Mutating a minibinder against a bacterial response regulator

The target is a bacterial response regulator, or one domain of it: MKKVLIIEDEKDIAEIIKMSLELEGFKIETALNGFEGLEKIESFGPDIIVLDIIMEGMDGMTMKKRMKKDIPVIVASACDKATRTKIESEIKVNSWLEKPFEIDELVNEVKLLTGGK

The starting minibinder is: SEKMNRLRQKLKPLLSLVQPIVEAKRQIRENPGMDEGIRKAKEKMIGELSVMVVETVIEIIEIKNE

Predicted starting complex, target first:
Amino acid sequence: MKKVLIIEDEKDIAEIIKMSLELEGFKIETALNGFEGLEKIESFGPDIIVLDIIMEGMDGMTMKKRMKKDIPVIVASACDKATRTKIESEIKVNSWLEKPFEIDELVNEVKLLTGGK
Amino acid sequence: SEKMNRLRQKLKPLLSLVQPIVEAKRQIRENPGMDEGIRKAKEKMIGELSVMVVETVIEIIEIKNE
């Protein structure tokens, strides 16, 4: 069973994503910020991360730089193209989902990136 | 299963309804000088979408309790 960590400060959105992925057979944990995200990367051991890169506290970019393990990351963001280009120059992003996104887009990206091995 | 497919079909529109609500609320909060007409249109949209969210949540709960 593949494990997905959702790092999203909007609790309602995180819960909807969690419920949708659980129906697809994934094991899910959520984190409300980058500090909690880093803690759960160690304790939960996710196979993939869904990350809202704009968060309060430790932002998603700083969190990704502090990660010690090469875990695939899907970034969900409303940022403009210039900001996206800057982020991609600094960290590896395995997939982008532009907000607002459809849940099916996310589910398909998670399946693709966790089932490709 | 048929129950899981029904849940999937209700979860799809739920995310589509909630994301615009969250974004509109953020824009109002972060832009105190926003044009009054624009703010009222966003508040109207939030209200309309929130009713649909409640209706969808009720349906999800009913499916889960079957």
């Amino acid at each position: 069973m593949k494990k997905v960590l959702i790092i999203e400060d909007e609790k309602d959105i995180a819960e909807i994503i969690k419920m949708s992925l659980e129906l697809e057979g994934f094991k899910i944990e959520t984190a409300l910020n980058g500090f909690e995200g880093l803690e759960k990367i160690e304790s939960f051991g996710p196979d993939i991360i869904v990350l809202d890169i704009i968060m309060e506290g430790m932002d998603g970019m700083t969190m990704k730089k502090r990660m010690k393990k090469d875990i695939p990351v899907i970034v969900a963001s409303a940022c403009d193209k210039a900001t996206r280009t800057k982020i991609e120059s600094e960290i590896k992003v395995n997939s982008w989902l532009e907000k607002p996104f459809e849940i099916d887009e996310l589910v398909n990206e998670v399946k693709l990136l966790t089932g490709g091995k | 299963s048929e129950k899981m497919n029904r849940l999937r079909q209700k979860l799809k529109p739920l995310l589509s309804l909630v994301q615009p609500i969250v974004e509109a609320k953020r824009q109002i909060r972060e832009n105190p000088g926003m044009d009054e007409g624009i703010r009222k249109a966003k508040e109207k949209m939030i209200g309309e979408l929130s009713v649909m969210v409640v209706e969808t949540v009720i349906e999800i709960i009913e499916i889960k309790n079957e």

All structures here are computed, and every change in binding is a model's prediction rather than a measurement.

The first mutant is Q19Y, in the binder's first helix. Gln19 rests on target Pro100 and hydrogen-bonds to the backbone of target Phe101. The modelled interaction holds about steady, so the starting design remains the incumbent, the best so far. Tyr19 touches target Ile13, Lys99 and Pro100, which may offset losing that hydrogen bond and some contacts made by binder Arg8 and Lys12.

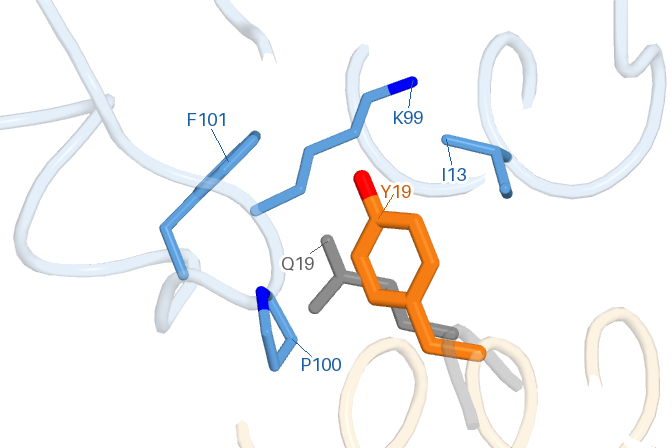
Q19Y, with the old side chain in gray, the new one in orange, and target Ile13, Lys99, Pro100 and Phe101 in blue. Dashes in these pictures mark polar contacts in a single prediction; the text goes by what most predictions agree on, which may be fewer bonds.

Q19L replaces the same glutamine with leucine. The modelled interaction gets much weaker, and the binder cannot be placed reliably. Leucine probably gives up the hydrogen bond without supplying tyrosine's broad packing surface.

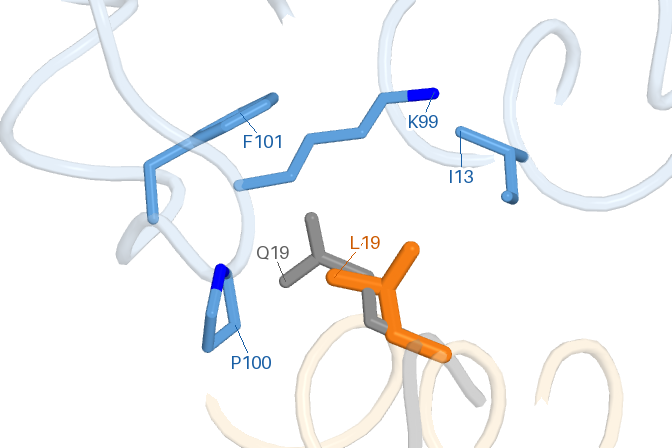
Q19L beside target Ile13, Lys99, Pro100 and Phe101.

M4Y changes a methionine that lies against target Leu23. Predicted binding is essentially unchanged. Tyr4 keeps that contact, while binder Arg8 stops packing against the same leucine, so the ring appears to bring no net benefit.

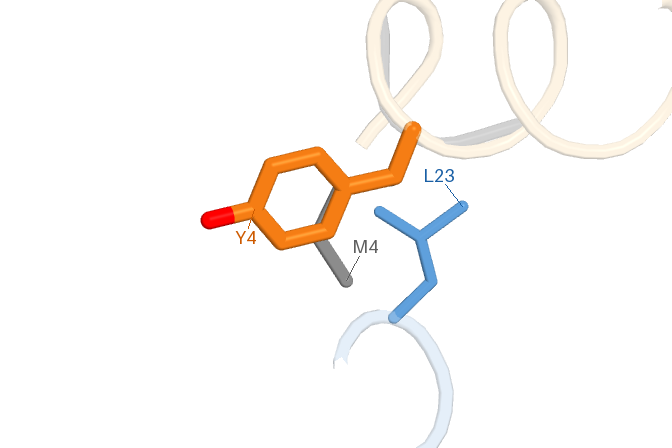
M4Y beside target Leu23.

M4L puts leucine at that same contact. The modelled interaction again stays level. Leu4 only grazes target Leu23, suggesting that little depends on this position.

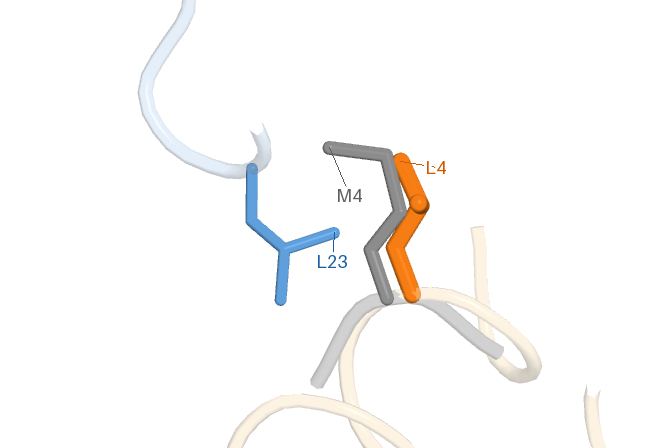
M4L beside target Leu23.

The next mutant combines V18M and K64W. Val18 touches target Ile16, while Lys64, in the second helix, has no stable partner on the target. Little changes in the modelled interaction, and neither mutation is kept. Met18 reaches target Asp12 as well as Ile16, and Trp64 meets target Met19, showing that extra contacts need not improve a prediction.

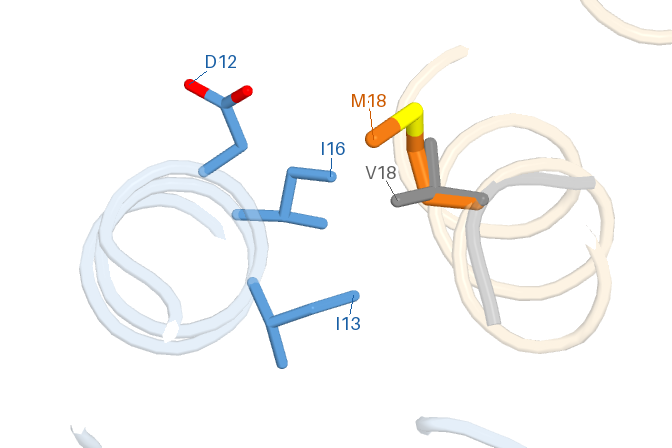
V18M with target Asp12, Ile13 and Ile16.

L14D and L15E turn two leucines into acids. Both leucines touch target Ile16, and Leu15 also meets target Phe101 and Ile103. The modelled interaction weakens sharply, leaving no dependable structure of the complex. Burying charges against this nonpolar patch is probably costly, though the two effects cannot be separated.

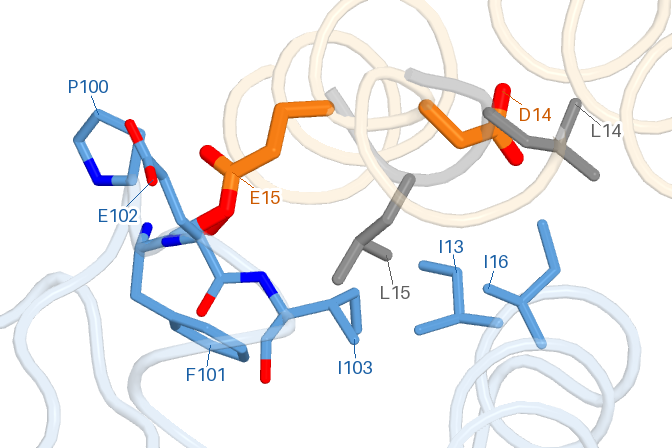
L14D and L15E near target Ile13, Ile16, Phe101 and Ile103.

S16N comes paired with L49K. Ser16 hydrogen-bonds to target Glu102, and Leu49, in the second helix, makes no lasting target contact. The modelled interaction gets stronger, and this mutant becomes the incumbent. Asn16 bonds to the same glutamate and Lys49 gains no partner, so the contacts do not reveal which mutation helps, or why.

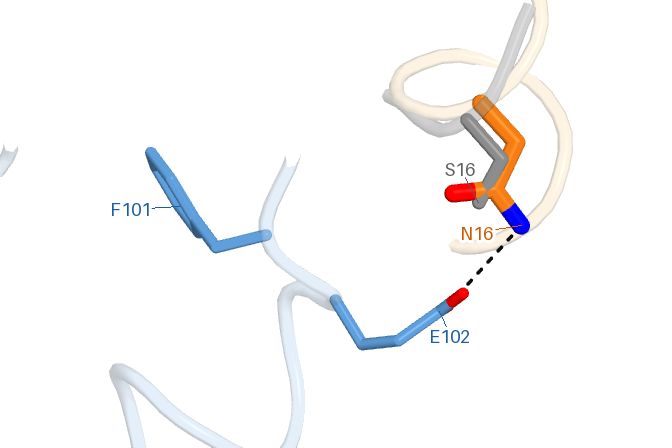
S16N beside target Phe101 and Glu102.

L11I and N16K alter the leucine lying on target Met19 and the asparagine bonded to target Glu102. The result is a weaker modelled interaction. Lys16 forms a salt bridge with that glutamate, but Ile11 only brushes target Ile16, Met19, Ser20 and Leu23. Looser packing may outweigh the new charge pair, although either mutation could be responsible.

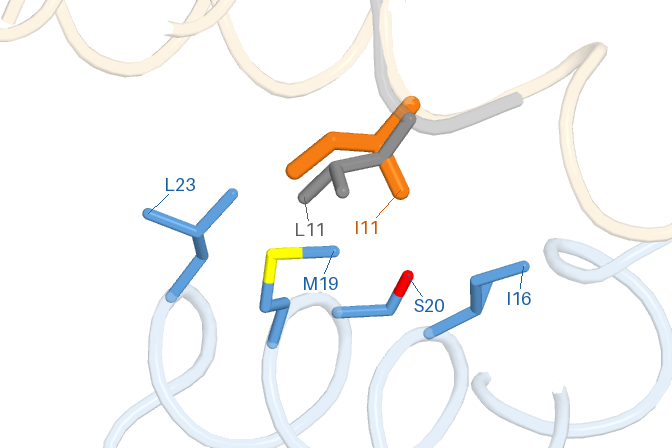
L11I with target Ile16, Met19, Ser20 and Leu23.

L14V shortens a side chain that sits against target Ile16. The modelled interaction becomes far weaker. Val14 still touches that isoleucine, and binder Arg8 gains packing against target Glu24, so the contacts do not explain the drop. Valine's shorter reach or lower preference for helices may matter.

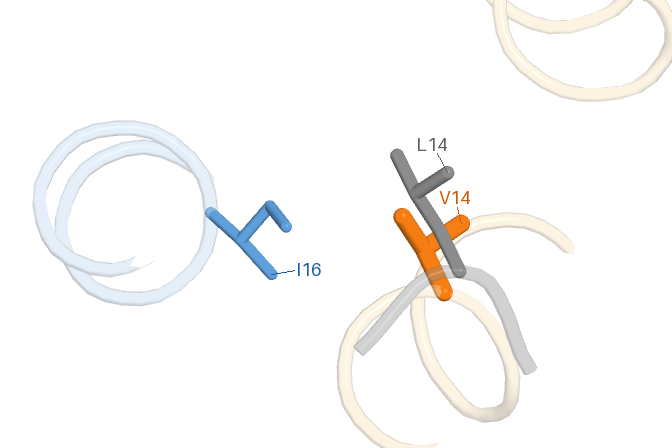
L14V beside target Ile16.

L11A and N16D return to the residues touching target Met19 and Glu102, respectively. Predicted binding falls steeply, with no trustworthy placement of the binder. Alanine removes most of a nonpolar side chain and aspartate would face a like charge, so both could contribute.

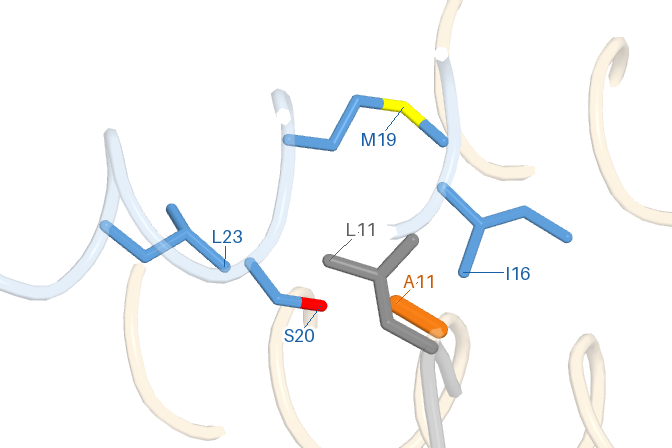
L11A with target Ile16, Met19, Ser20 and Leu23.

L14N and L15H replace the leucine pair, which in the incumbent covers target Ile13, Ile16, Phe101 and Ile103. The modelled interaction is much weaker, and the bound arrangement is uncertain. This patch seems to disfavor a polar pair even when it is not acidic.

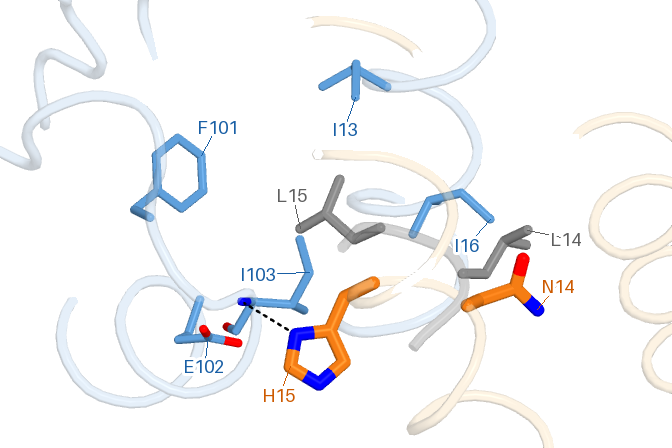
L14N and L15H near target Ile13, Ile16, Phe101 and Ile103.

The next mutant carries R8F and K12R. Arg8 forms a salt bridge with target Glu24 and a hydrogen bond to the backbone of target Leu23, while Lys12 lies along target Ile103 and pairs with target Asp104. Together the mutations weaken the modelled interaction. Arg12 preserves lysine's contacts, and Phe8 settles against target Leu23, Ile103, Asp104 and Val107. That packing may not repay the lost polar bonds, but neither mutation is tested alone.

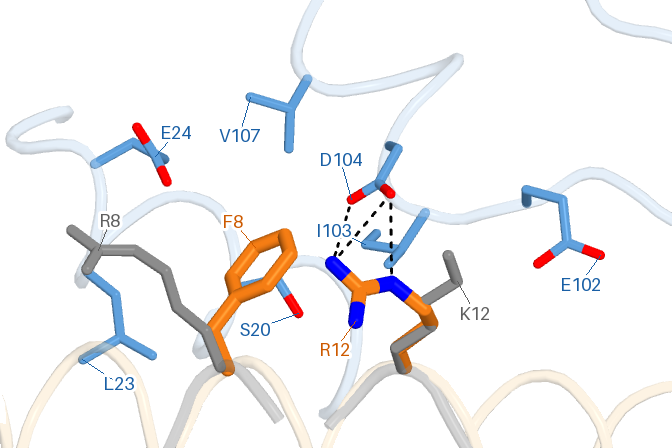
R8F and K12R with target Leu23, Glu24, Ile103, Asp104 and Val107.

E23M changes a first-helix glutamate that has no consistent target contact. The modelled interaction strengthens, and E23M joins S16N and L49K in the incumbent. Met23 lies against target Lys99 and Pro100. Its flexible, nonpolar chain probably suits the proline ring and the lysine's hydrocarbon stem, extending the interface along this loop.

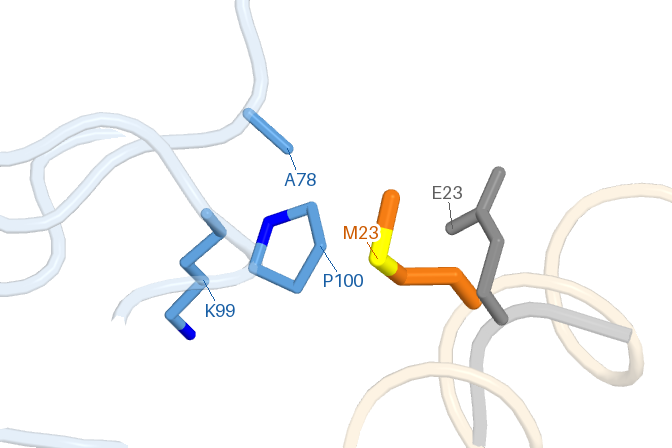
E23M with target Ala78, Lys99 and Pro100.

K12L removes the charge from the residue touching target Ile103 and Asp104. A much weaker modelled interaction follows. Leu12 still meets the isoleucine but cannot form the salt bridge to the aspartate, which suggests that this charge pair is important.

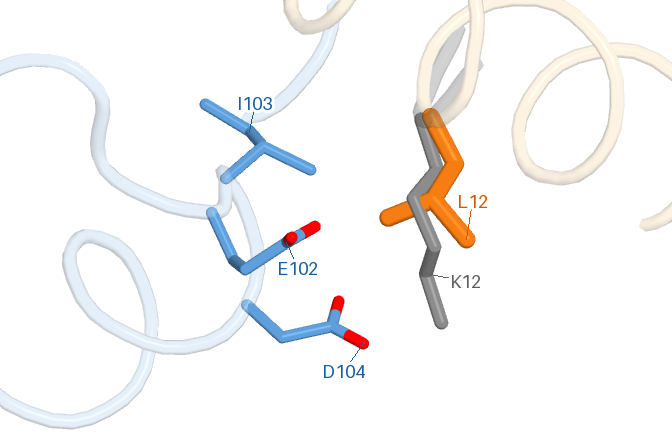
K12L beside target Glu102, Ile103 and Asp104.

L7S puts serine in place of a leucine resting on target Leu23. The modelled interaction weakens greatly. Ser7 remains in contact, but a small polar side chain probably covers the target's leucine much less effectively.

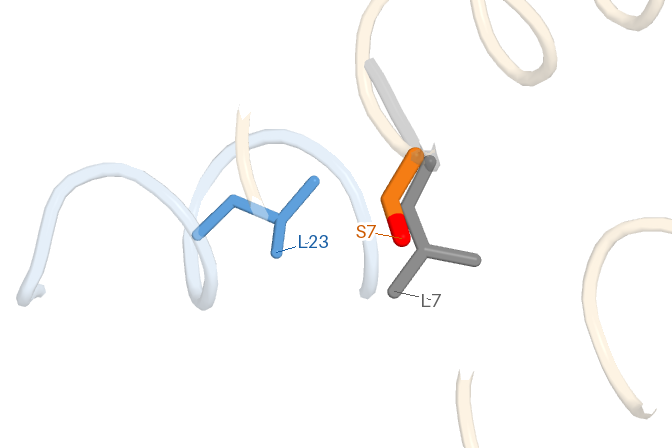
L7S beside target Leu23.

E36G alters a second-helix glutamate with no regular partner on the target. Predicted binding stays about the same, and the incumbent stands. Gly36 has no partner either, consistent with a position outside the interface.

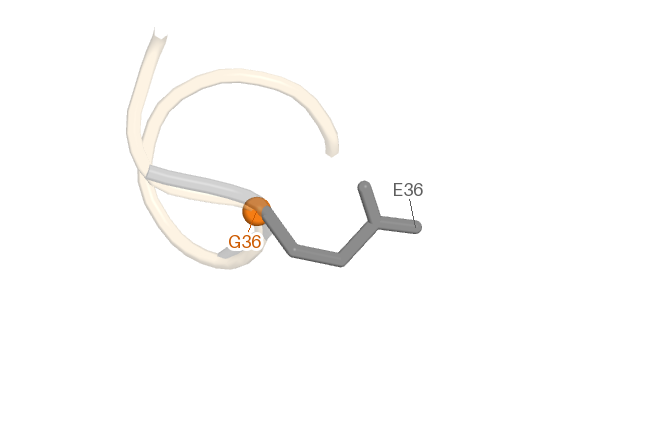
E36G, with no target residue close enough to draw.

L11R and K12R introduce neighboring arginines. Leu11 touches target Met19, and Lys12 contacts target Ile103 and Asp104. The modelled interaction gets far weaker. Arg11 leaves the methionine for target Ser20 and Ile103 and forms salt bridges with target Glu24 and Asp104, while Arg12 keeps only the salt bridge. Elsewhere, binder Arg8 and Gln19 lose their hydrogen bonds to the target backbone, binder Met23 loses target Pro100, and like charges approach across the interface. The new charge pairs seem to come at the expense of the overall fit.

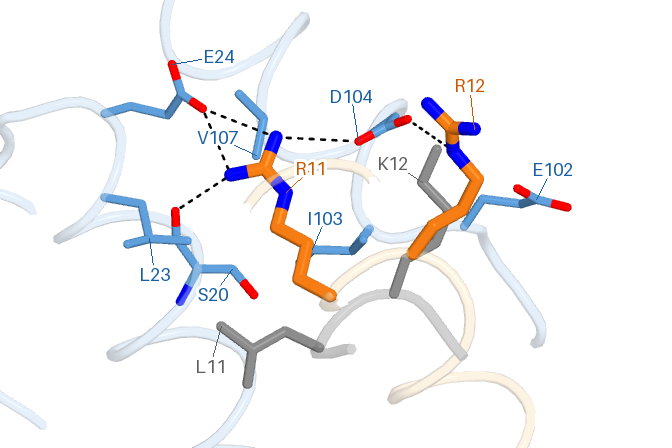
L11R and K12R with target Ser20, Leu23, Glu24, Ile103 and Asp104.

P13R replaces a first-helix proline that makes no stable target contact. The modelled interaction gets stronger, and the mutation is kept. Arg13 also lacks a steady partner, so contacts do not account for the gain. Removing proline may let the helix present the neighboring interface residues better.

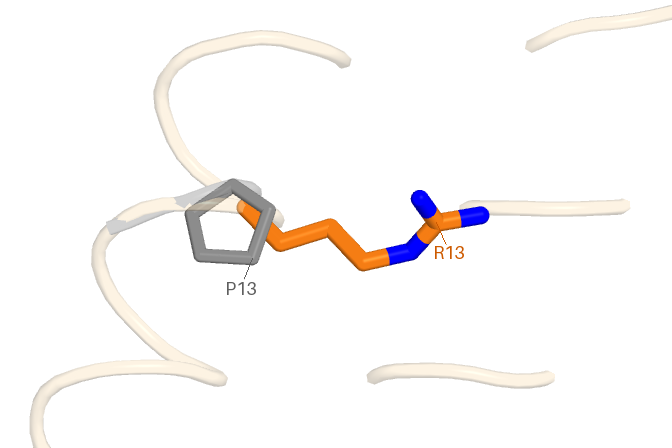
P13R, with no target residue close enough to draw.

The best design overall carries P13R, S16N, E23M and L49K. Its interface is confidently predicted, and its modelled interaction is far stronger than that of the starting design. Its sequence is: SEKMNRLRQKLKRLLNLVQPIVMAKRQIRENPGMDEGIRKAKEKMIGEKSVMVVETVIEIIEIKNE

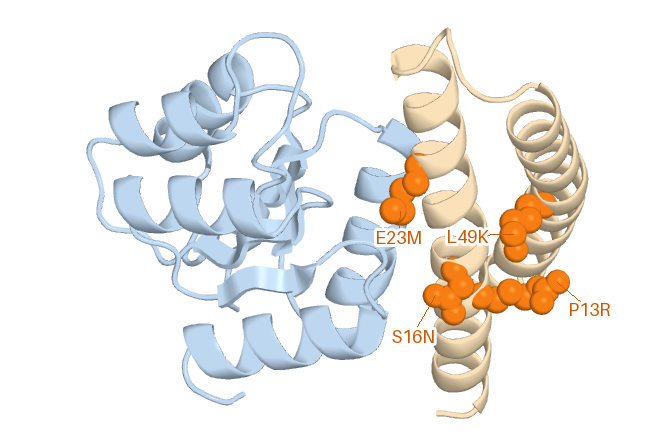
The final complex, with the target in pale blue, the binder in pale orange, and side chains that differ from the start as orange spheres.

Against this target, the predictions favor a helix with a leucine-rich face. Binder Leu7 and Leu11 cover target Leu23 and Met19, while binder Leu14, Leu15 and Val18 gather around target Ile16, with Leu15 also reaching target Phe101 and Ile103. Every mutant that replaces one of these leucines has weaker predicted binding, even the conservative L14V, although positions 11 and 15 change only in double mutants. Binder positions 4 and 18 appear to tolerate other largely nonpolar side chains.

Around this face, the predictions favor positive residues opposite the target's acids. Binder Lys12 pairs with target Asp104, the best-supported case, and binder Arg8 with target Glu24. Binder Arg26 pairs with target Asp9 in the final model but is untested. Along the target loop from Lys99 to Glu102, the favored binder residues are glutamine at 19 for its backbone hydrogen bond (tyrosine does about as well), a neutral hydrogen-bonding residue at 16, and methionine at 23. At binder position 13, arginine is preferred to proline. The predictions argue against making the core leucines smaller, polar or charged, and against trading the polar contacts at binder positions 12 and 19 for leucine.